# Edits to an antibody Fv against a Bacillus HTH ArsR-type domain-containing protein

Target sequence: MTMYKSEMKKSVITEEDVDMLKIMAHPIRLQIINELIQYKKCNVTQLMELLKIPQSIVSQHLSKMRGKVLKAERKGLEMYNYITNLKASQIVGILGL

Starting Fv: VH: QVQLVQSGAEVKKPGSSVKVSCKASGGTLKRSSVNWVRQAPGQGLEWMGGIIPVLDTTNYAQKFQGRVTITADKSTSTAYMELSSLRSEDTAVYYCARVRLFPFTLAYAMDVWGQGTTVTVSS VL: QSVLTQPPSASGTPGQRVTISCSGSSSNIGSEGVNWYQQLPGTAPKLLIYDNNKRPSGVPDRFSGSKSGTSASLAISGLQSEDEADYYCAAWDSSTDSWVFGGGIKLTVL

A model of the two together, with the target as the first chain:
Amino acid sequence: MTMYKSEMKKSVITEEDVDMLKIMAHPIRLQIINELIQYKKCNVTQLMELLKIPQSIVSQHLSKMRGKVLKAERKGLEMYNYITNLKASQIVGILGL
Amino acid sequence: QVQLVQSGAEVKKPGSSVKVSCKASGGTLKRSSVNWVRQAPGQGLEWMGGIIPVLDTTNYAQKFQGRVTITADKSTSTAYMELSSLRSEDTAVYYCARVRLFPFTLAYAMDVWGQGTTVTVSS
Amino acid sequence: QSVLTQPPSASGTPGQRVTISCSGSSSNIGSEGVNWYQQLPGTAPKLLIYDNNKRPSGVPDRFSGSKSGTSASLAISGLQSEDEADYYCAAWDSSTDSWVFGGGIKLTVL
């Protein structure tokens, strides 16, 4: 029986992964992330209607997540938010949201 | 299993309009979008636009902006595509398709298609 | 004129492996997942591959996809006569906020 050298996948927990988890750890933020991945992108008004949460609260949470787990782009006169982090999508999928 | 059933074939004159329906059966269009793709005879697939019914949000290909109107009736799980100012080059098969998010991904694809609606524009 | 570029046709014999290419740009294939659709003669398109290389339920594992940079490939191994169809690559284009397709490739099984 020939001994095979097993390939060990090195798993490194990054500072970026920890920051992502800290940012996501809020009920409203998890709900926002879920809607953003579901519809690819949403503006603040759409998130207000989907979640039934006041605009100021939605905007506050979006601001805390921007540059960490989501990005924004301008389309005409509206600002649209979208998720680019695959790990965030996978976590939301595990949570069954 | 969701199925998309489209309205029947249409014969139209130049300058008129056509409205094609797309009804979901065996499920709902909840949390998805309905997209319209056409195919002229012997040609490829061409995206026209789509709607997210729960958000009443539409998105149109630039080529069709101003001529296409896409709507949805959530109560009947039916989407509609209306194309105005018809020309002979609008002769095509018009498909509706559902775009869904695949679990554990950021991937979206047209996973369910209607049977197609033939629209013939001739004088 | 399609936004994504595909050769117009390809052919193979039963049992062979055929590779179908698709070329795009940084705003579509370069940054978004590639989907492949099969269209049998006289029928609606059917999703064959999503997210570059994933198969929906019911698609045989002899269909495989890959992506490198702004190019994508669909491979069909163990070619069968029922694989004779048109094949389209597709992706979201973030610069135009639209779905874009290749021009389609007619695969003939000889």

The site spans target residues Asn34 to Leu50, including a loop bearing Lys40 and Lys41, the strand residues Glu73 and Lys75, and the stretch from Ile83 to Leu97. Antibody residues are marked heavy or light, and unmarked residues belong to the target. Numbering is sequential along each chain and follows no antibody scheme.

All structures and outcomes are computed predictions, and none comes from a laboratory measurement. Each variant is made from and compared with the incumbent, the best design so far.

## Light Trp92→Gln

Light Trp92→Gln ranks better and becomes the incumbent. In CDR-L3, tryptophan only rests against Lys40, whereas glutamine keeps that contact and adds a hydrogen bond. A polar partner probably suits the charged lysine better.

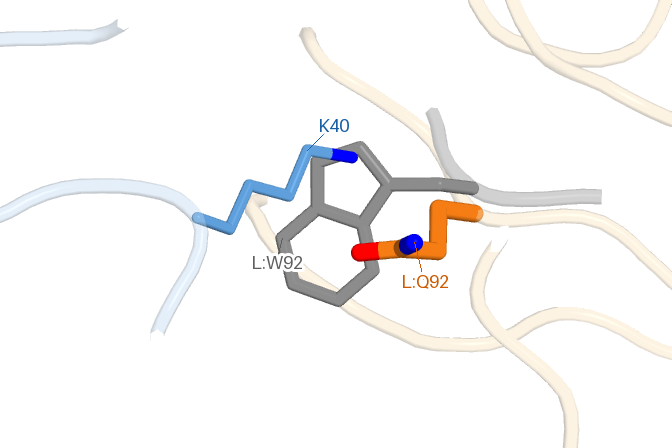
Light Trp92→Gln beside Lys40, with the old side chain gray, the new one orange and the target blue. Here and below, any dashes link polar atoms that lie close in one sampled model; only those that persist from model to model count as bonds in the text.

## Heavy Lys30→Phe/Tyr108→Phe

Heavy Lys30→Phe/Tyr108→Phe is predicted to be damaging and is dropped. Heavy position 30, in CDR-H1, loses its backbone hydrogen bond to Tyr39. In CDR-H3, heavy Phe108 lies against Gln38 and Lys40 but lacks the hydroxyl that bonds to the Ile37 backbone. Either loss could matter.

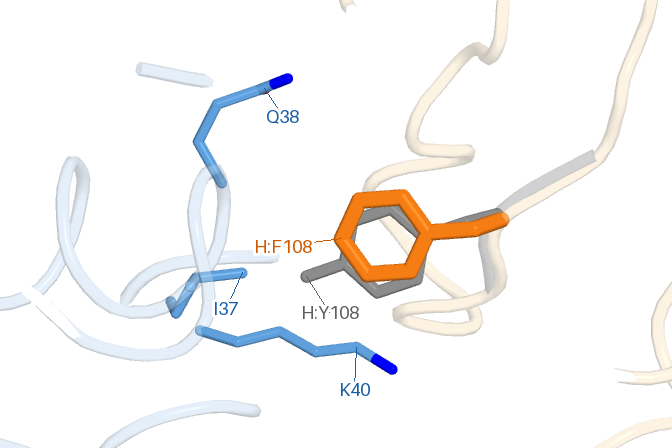
Heavy Tyr108→Phe near Ile37, Gln38 and Lys40, with the old binder superposed on the new pose.

## Heavy Val54→Ile

Heavy Val54→Ile ranks about the same, so valine stays. Both side chains contact Tyr39 and Leu50 from CDR-H2, suggesting that the extra carbon fits but adds little.

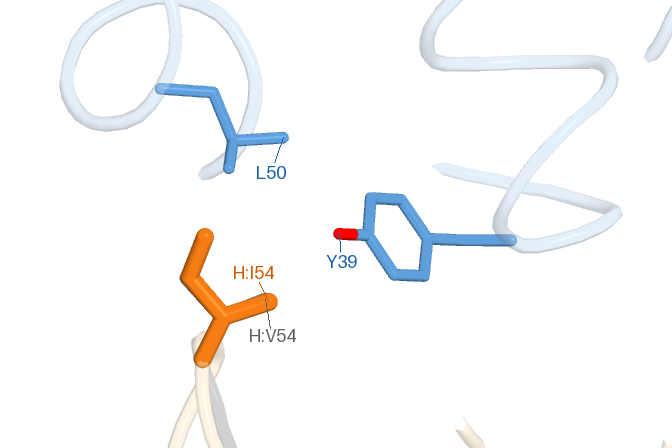
Heavy Val54→Ile with Tyr39 and Leu50.

## Heavy Phe104→Ile

With heavy Phe104→Ile, the Fv is expected to be a much weaker binder. The CDR-H3 ring covers Gln90, Gly93 and Ile94, while isoleucine only grazes Gln90, and heavy Thr105 loses its backbone hydrogen bond to Ser89. Glycine leaves an open patch on a helix, which a broad ring probably fills better than a branched chain.

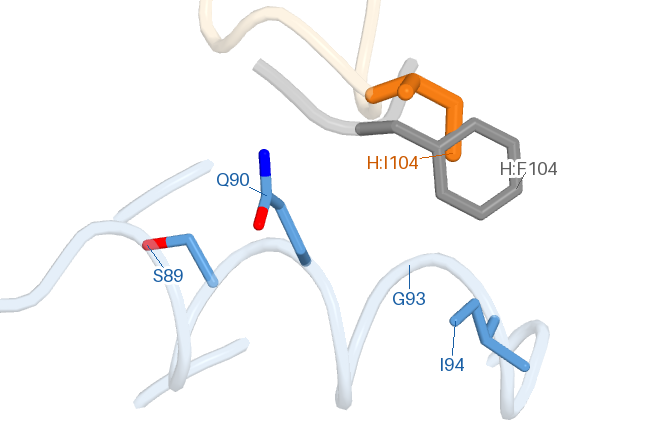
Heavy Phe104→Ile with Ser89, Gln90, Gly93 and Ile94.

## Heavy Leu55→Lys

Heavy Leu55→Lys ranks far worse. The CDR-H2 leucine nestles among Tyr39, Gln46 and Leu50. The variant cannot be placed reliably, so its contacts are unknown, but a charge would plausibly be costly on this largely nonpolar patch.

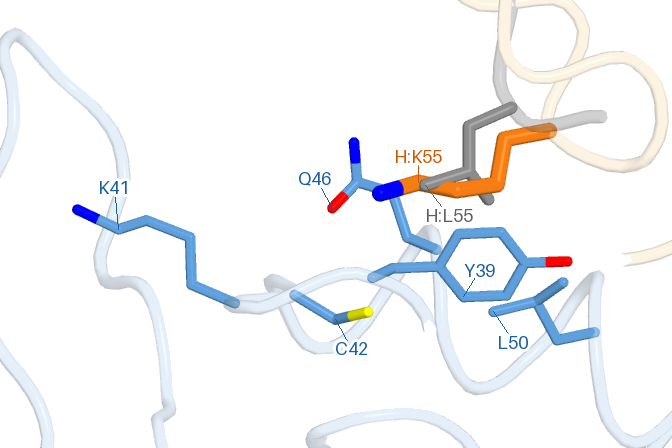
Heavy Leu55→Lys with Tyr39, Gln46 and Leu50.

## Heavy Arg31→Ser/light Asp97→Gly

The pair heavy Arg31→Ser/light Asp97→Gly is predicted to be severely damaging. In CDR-H1, serine gives up the arginine's salt bridge to Glu35 and only brushes Gln38 and Tyr39. In CDR-L3, glycine loses the aspartate's bridges to Lys41 and Lys75. Lost charge pairing is a likely cause, though neither edit's share can be separated.

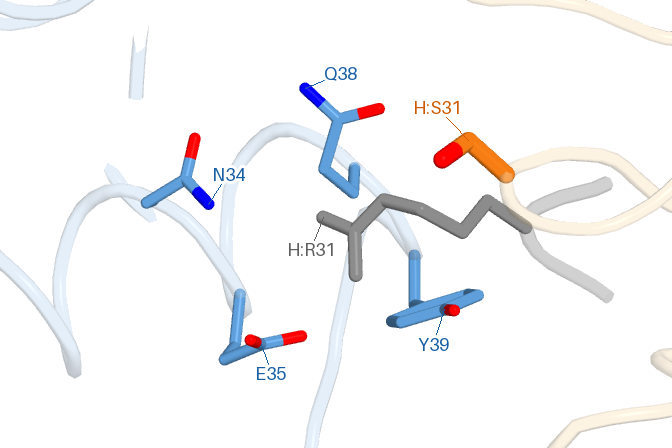
Heavy Arg31→Ser with Glu35, Gln38 and Tyr39.

## Heavy Thr105→Met

Heavy Thr105→Met ranks worse. The backbone hydrogen bond from this CDR-H3 position to Ser89 disappears, and methionine scarcely reaches Leu86. Heavy Pro103 and heavy Phe104 gain backbone bonds to Ser89 and Gln90, respectively, suggesting a loop shift that does not repay the loss.

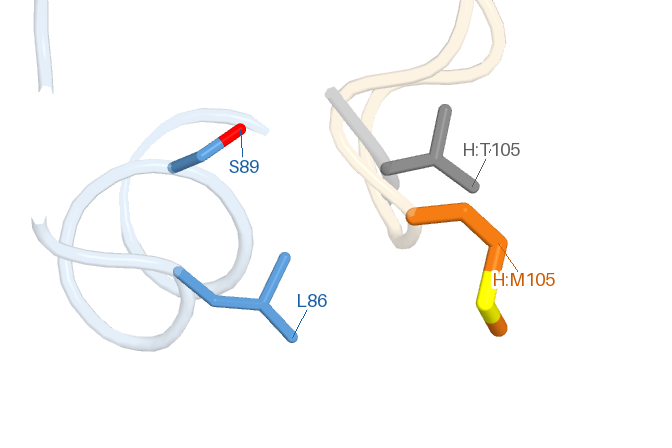
Heavy Thr105→Met with Leu86 and Ser89.

## Heavy Lys30→Ile/light Asp97→Ser

Heavy Lys30→Ile/light Asp97→Ser is expected to give a weaker binder. Isoleucine loses the backbone bond to Tyr39, and serine trades the bridges to Lys41 and Lys75 for a faint touch on Lys75. Heavy Val54 and heavy Leu55 also leave Tyr39, so the cause could lie with either edit.

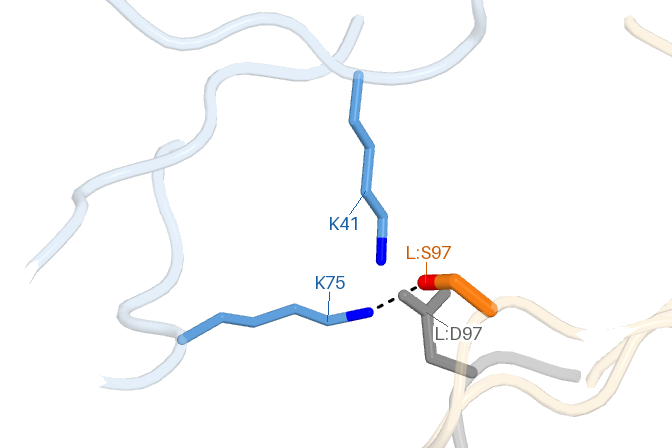
Light Asp97→Ser with Lys41 and Lys75.

## Heavy Tyr108→Asn

Heavy Tyr108→Asn ranks far worse and yields no dependable model of the complex. Tyrosine bonds to the Ile37 backbone while lying against Lys40, and asparagine is probably too short to do both.

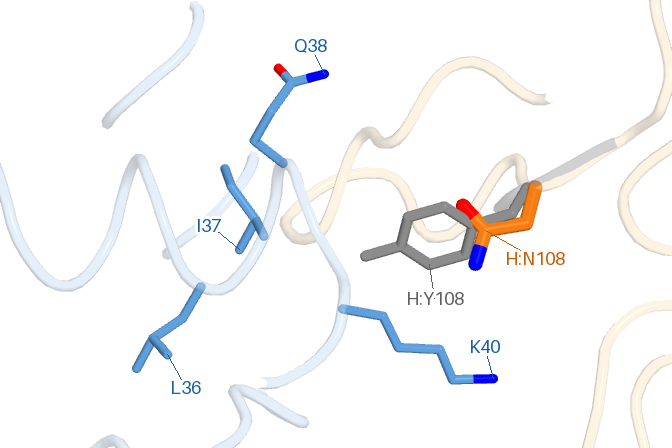
Heavy Tyr108→Asn near Ile37 and Lys40, with the variant superposed on the earlier pose.

## Light Glu32→Tyr

Light Glu32→Tyr is predicted to be damaging. The CDR-L1 glutamate forms a salt bridge with Lys40, which tyrosine hardly contacts. A neutral ring appears to be a poor substitute for the opposite charge.

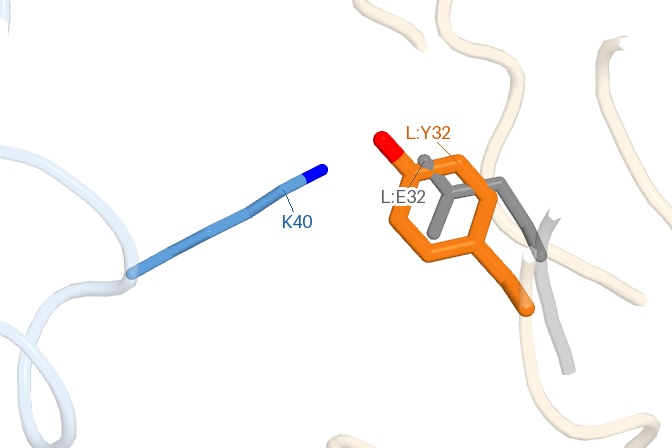
Light Glu32→Tyr with Lys40.

## Light Gly33→Ser/Ser98→Ala

Light Gly33→Ser/Ser98→Ala ranks better, and both edits enter the incumbent. These CDR-L1 and CDR-L3 positions have no persistent target contact before or after. Elsewhere, heavy Tyr108 gains packing against Ile37, while heavy Val54 leaves Leu50 and hydrogen bonds from heavy Arg31 to Gln38 and heavy Thr57 to Gln46 lapse. The contacts do not explain the gain.

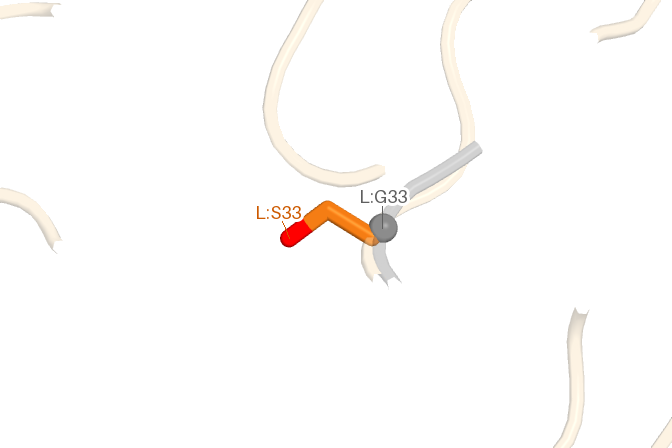
Light Gly33→Ser, with no target residue near enough to draw.

## Heavy Arg31→Asp

Heavy Arg31→Asp is expected to make a weaker binder. In the incumbent, arginine pairs with Glu35, lies against Gln38 and Tyr39, and makes backbone hydrogen bonds involving Tyr39 and Leu97. Aspartate offers only a hydrogen bond to Tyr39. Its shorter reach and reversed charge may both contribute.

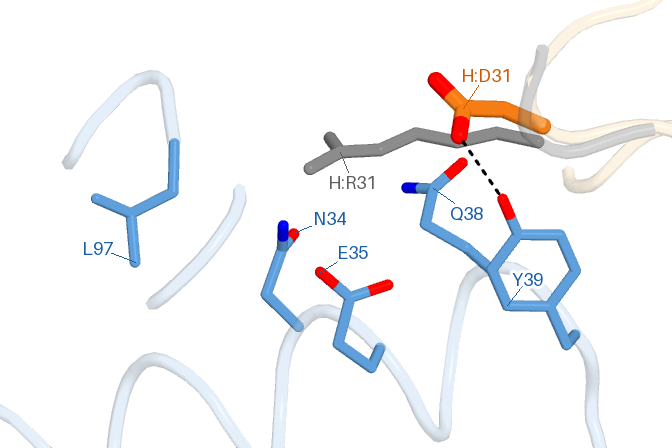
Heavy Arg31→Asp with Glu35, Gln38, Tyr39 and Leu97.

## Heavy Arg31→Lys/Phe104→Asn

The variant heavy Arg31→Lys/Phe104→Asn ranks worse. Lysine preserves the charge but retains only the packing against Gln38. Asparagine skims Leu86, Gln90 and Gly93 in place of the ring's close fit on the helix. Both positions lose contact, and neither can be singled out.

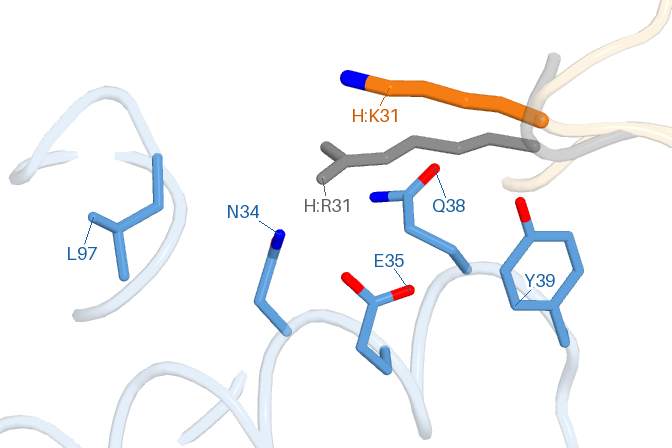
Heavy Arg31→Lys with Glu35, Gln38, Tyr39 and Leu97.

## Heavy Thr105→Lys

Heavy Thr105→Lys is predicted to be highly damaging. Threonine makes a backbone bond to Ser89, whereas the variant's placement is too uncertain to assign contacts. Taken with the methionine result, this suggests that long side chains disturb this part of CDR-H3.

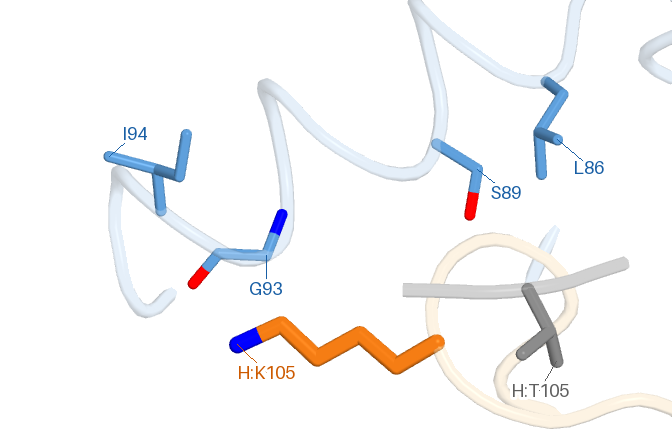
Heavy Thr105→Lys near Leu86, Ser89 and Gly93, with the variant superposed on the earlier pose.

## Light Asp97→Gln

Light Asp97→Gln ranks worse. Glutamine still rests against Lys41 but cannot form salt bridges with it or Lys75. New contacts elsewhere, including a backbone bond from light Ser94 to Lys41, do not compensate, which points to the value of the negative charge.

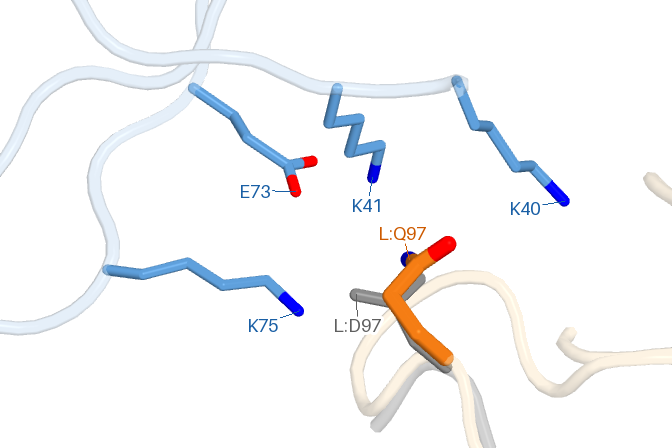
Light Asp97→Gln with Lys41, Glu73 and Lys75.

## Heavy Leu101→His

Heavy Leu101→His is predicted to be advantageous and is carried forward. Both residues sit against Ile37 from CDR-H3, and heavy Thr57 regains its hydrogen bond to Gln46. Histidine finds no new partner itself, so the local contacts leave the gain unexplained.

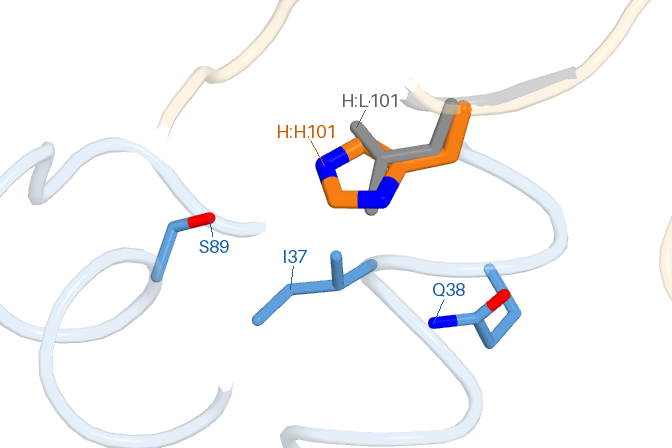
Heavy Leu101→His with Ile37, Gln38 and Ser89.

## Light Asp97→Arg

Light Asp97→Arg is expected to produce a weaker binder. Arginine pairs with Glu73, an unfavorable neighbor for aspartate, and contacts Tyr80. However, it puts positive charge beside Lys41 and Lys75, where exchanging attraction for repulsion apparently outweighs those gains.

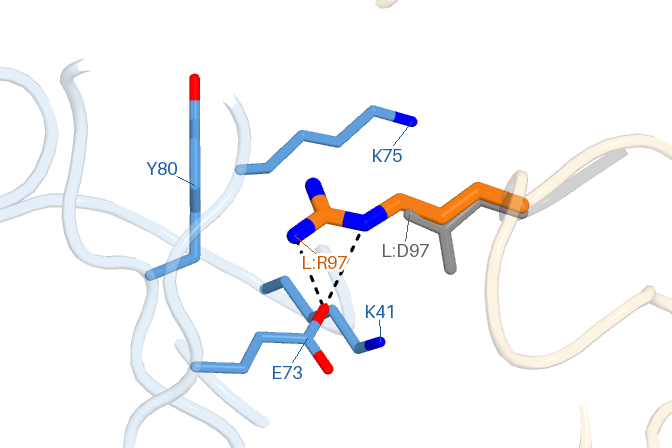
Light Asp97→Arg with Lys41, Glu73, Lys75 and Tyr80.

## Heavy Leu106→Tyr

Heavy Leu106→Tyr ranks far worse. The CDR-H3 leucine fits against Ile83, Thr84, Leu86 and Ser89. Tyrosine leaves Ser89 but hydrogen-bonds to the backbone from Ile83 to Leu86. These contacts do not account for so large a drop, although accommodating a bulkier, more polar group may be costly.

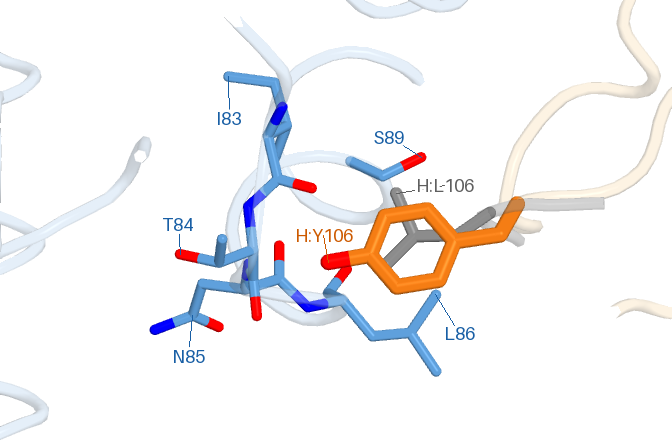
Heavy Leu106→Tyr with Ile83, Thr84, Asn85, Leu86 and Ser89.

## The final design and what the target favors

The best design carries heavy Leu101→His and light Gly33→Ser/Trp92→Gln/Ser98→Ala. It ranks far better than the start, and its interface is predicted with confidence.

Final Fv: VH: QVQLVQSGAEVKKPGSSVKVSCKASGGTLKRSSVNWVRQAPGQGLEWMGGIIPVLDTTNYAQKFQGRVTITADKSTSTAYMELSSLRSEDTAVYYCARVRHFPFTLAYAMDVWGQGTTVTVSS VL: QSVLTQPPSASGTPGQRVTISCSGSSSNIGSESVNWYQQLPGTAPKLLIYDNNKRPSGVPDRFSGSKSGTSASLAISGLQSEDEADYYCAAQDSSTDAWVFGGGIKLTVL

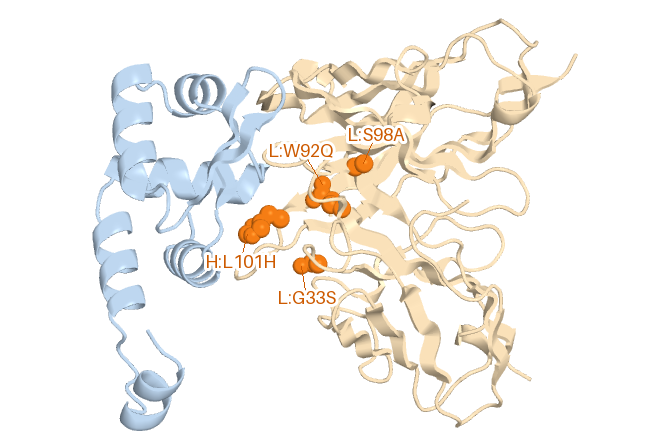
The final complex, with the target pale blue, the binder pale orange and side chains that differ from the start as orange spheres.

On the heavy chain, the predictions favor closely fitted side chains: phenylalanine at 104 over Gly93, compact threonine at 105, leucine at 106, and tyrosine at 108 reaching the Ile37 backbone. Histidine is preferred to leucine at heavy 101. The Tyr39 and Leu50 patch suits nonpolar residues at heavy 54 and 55. Arginine is favored at heavy 31, where it finally contacts Gln38 and the Leu97 backbone, although its Glu35 bridge does not persist.

On the light chain, they favor acidic or polar partners for the target's lysines: glutamate at 32 and glutamine at 92 for Lys40, and aspartate at 97 for Lys41 and Lys75. Light Ser33 and light Ala98 are supported only as a pair. The predictions argue against removing those acids, placing lysine at heavy 55, lengthening heavy 105, shrinking heavy 104 or 108, and enlarging heavy 106 to tyrosine, even for added hydrogen bonds.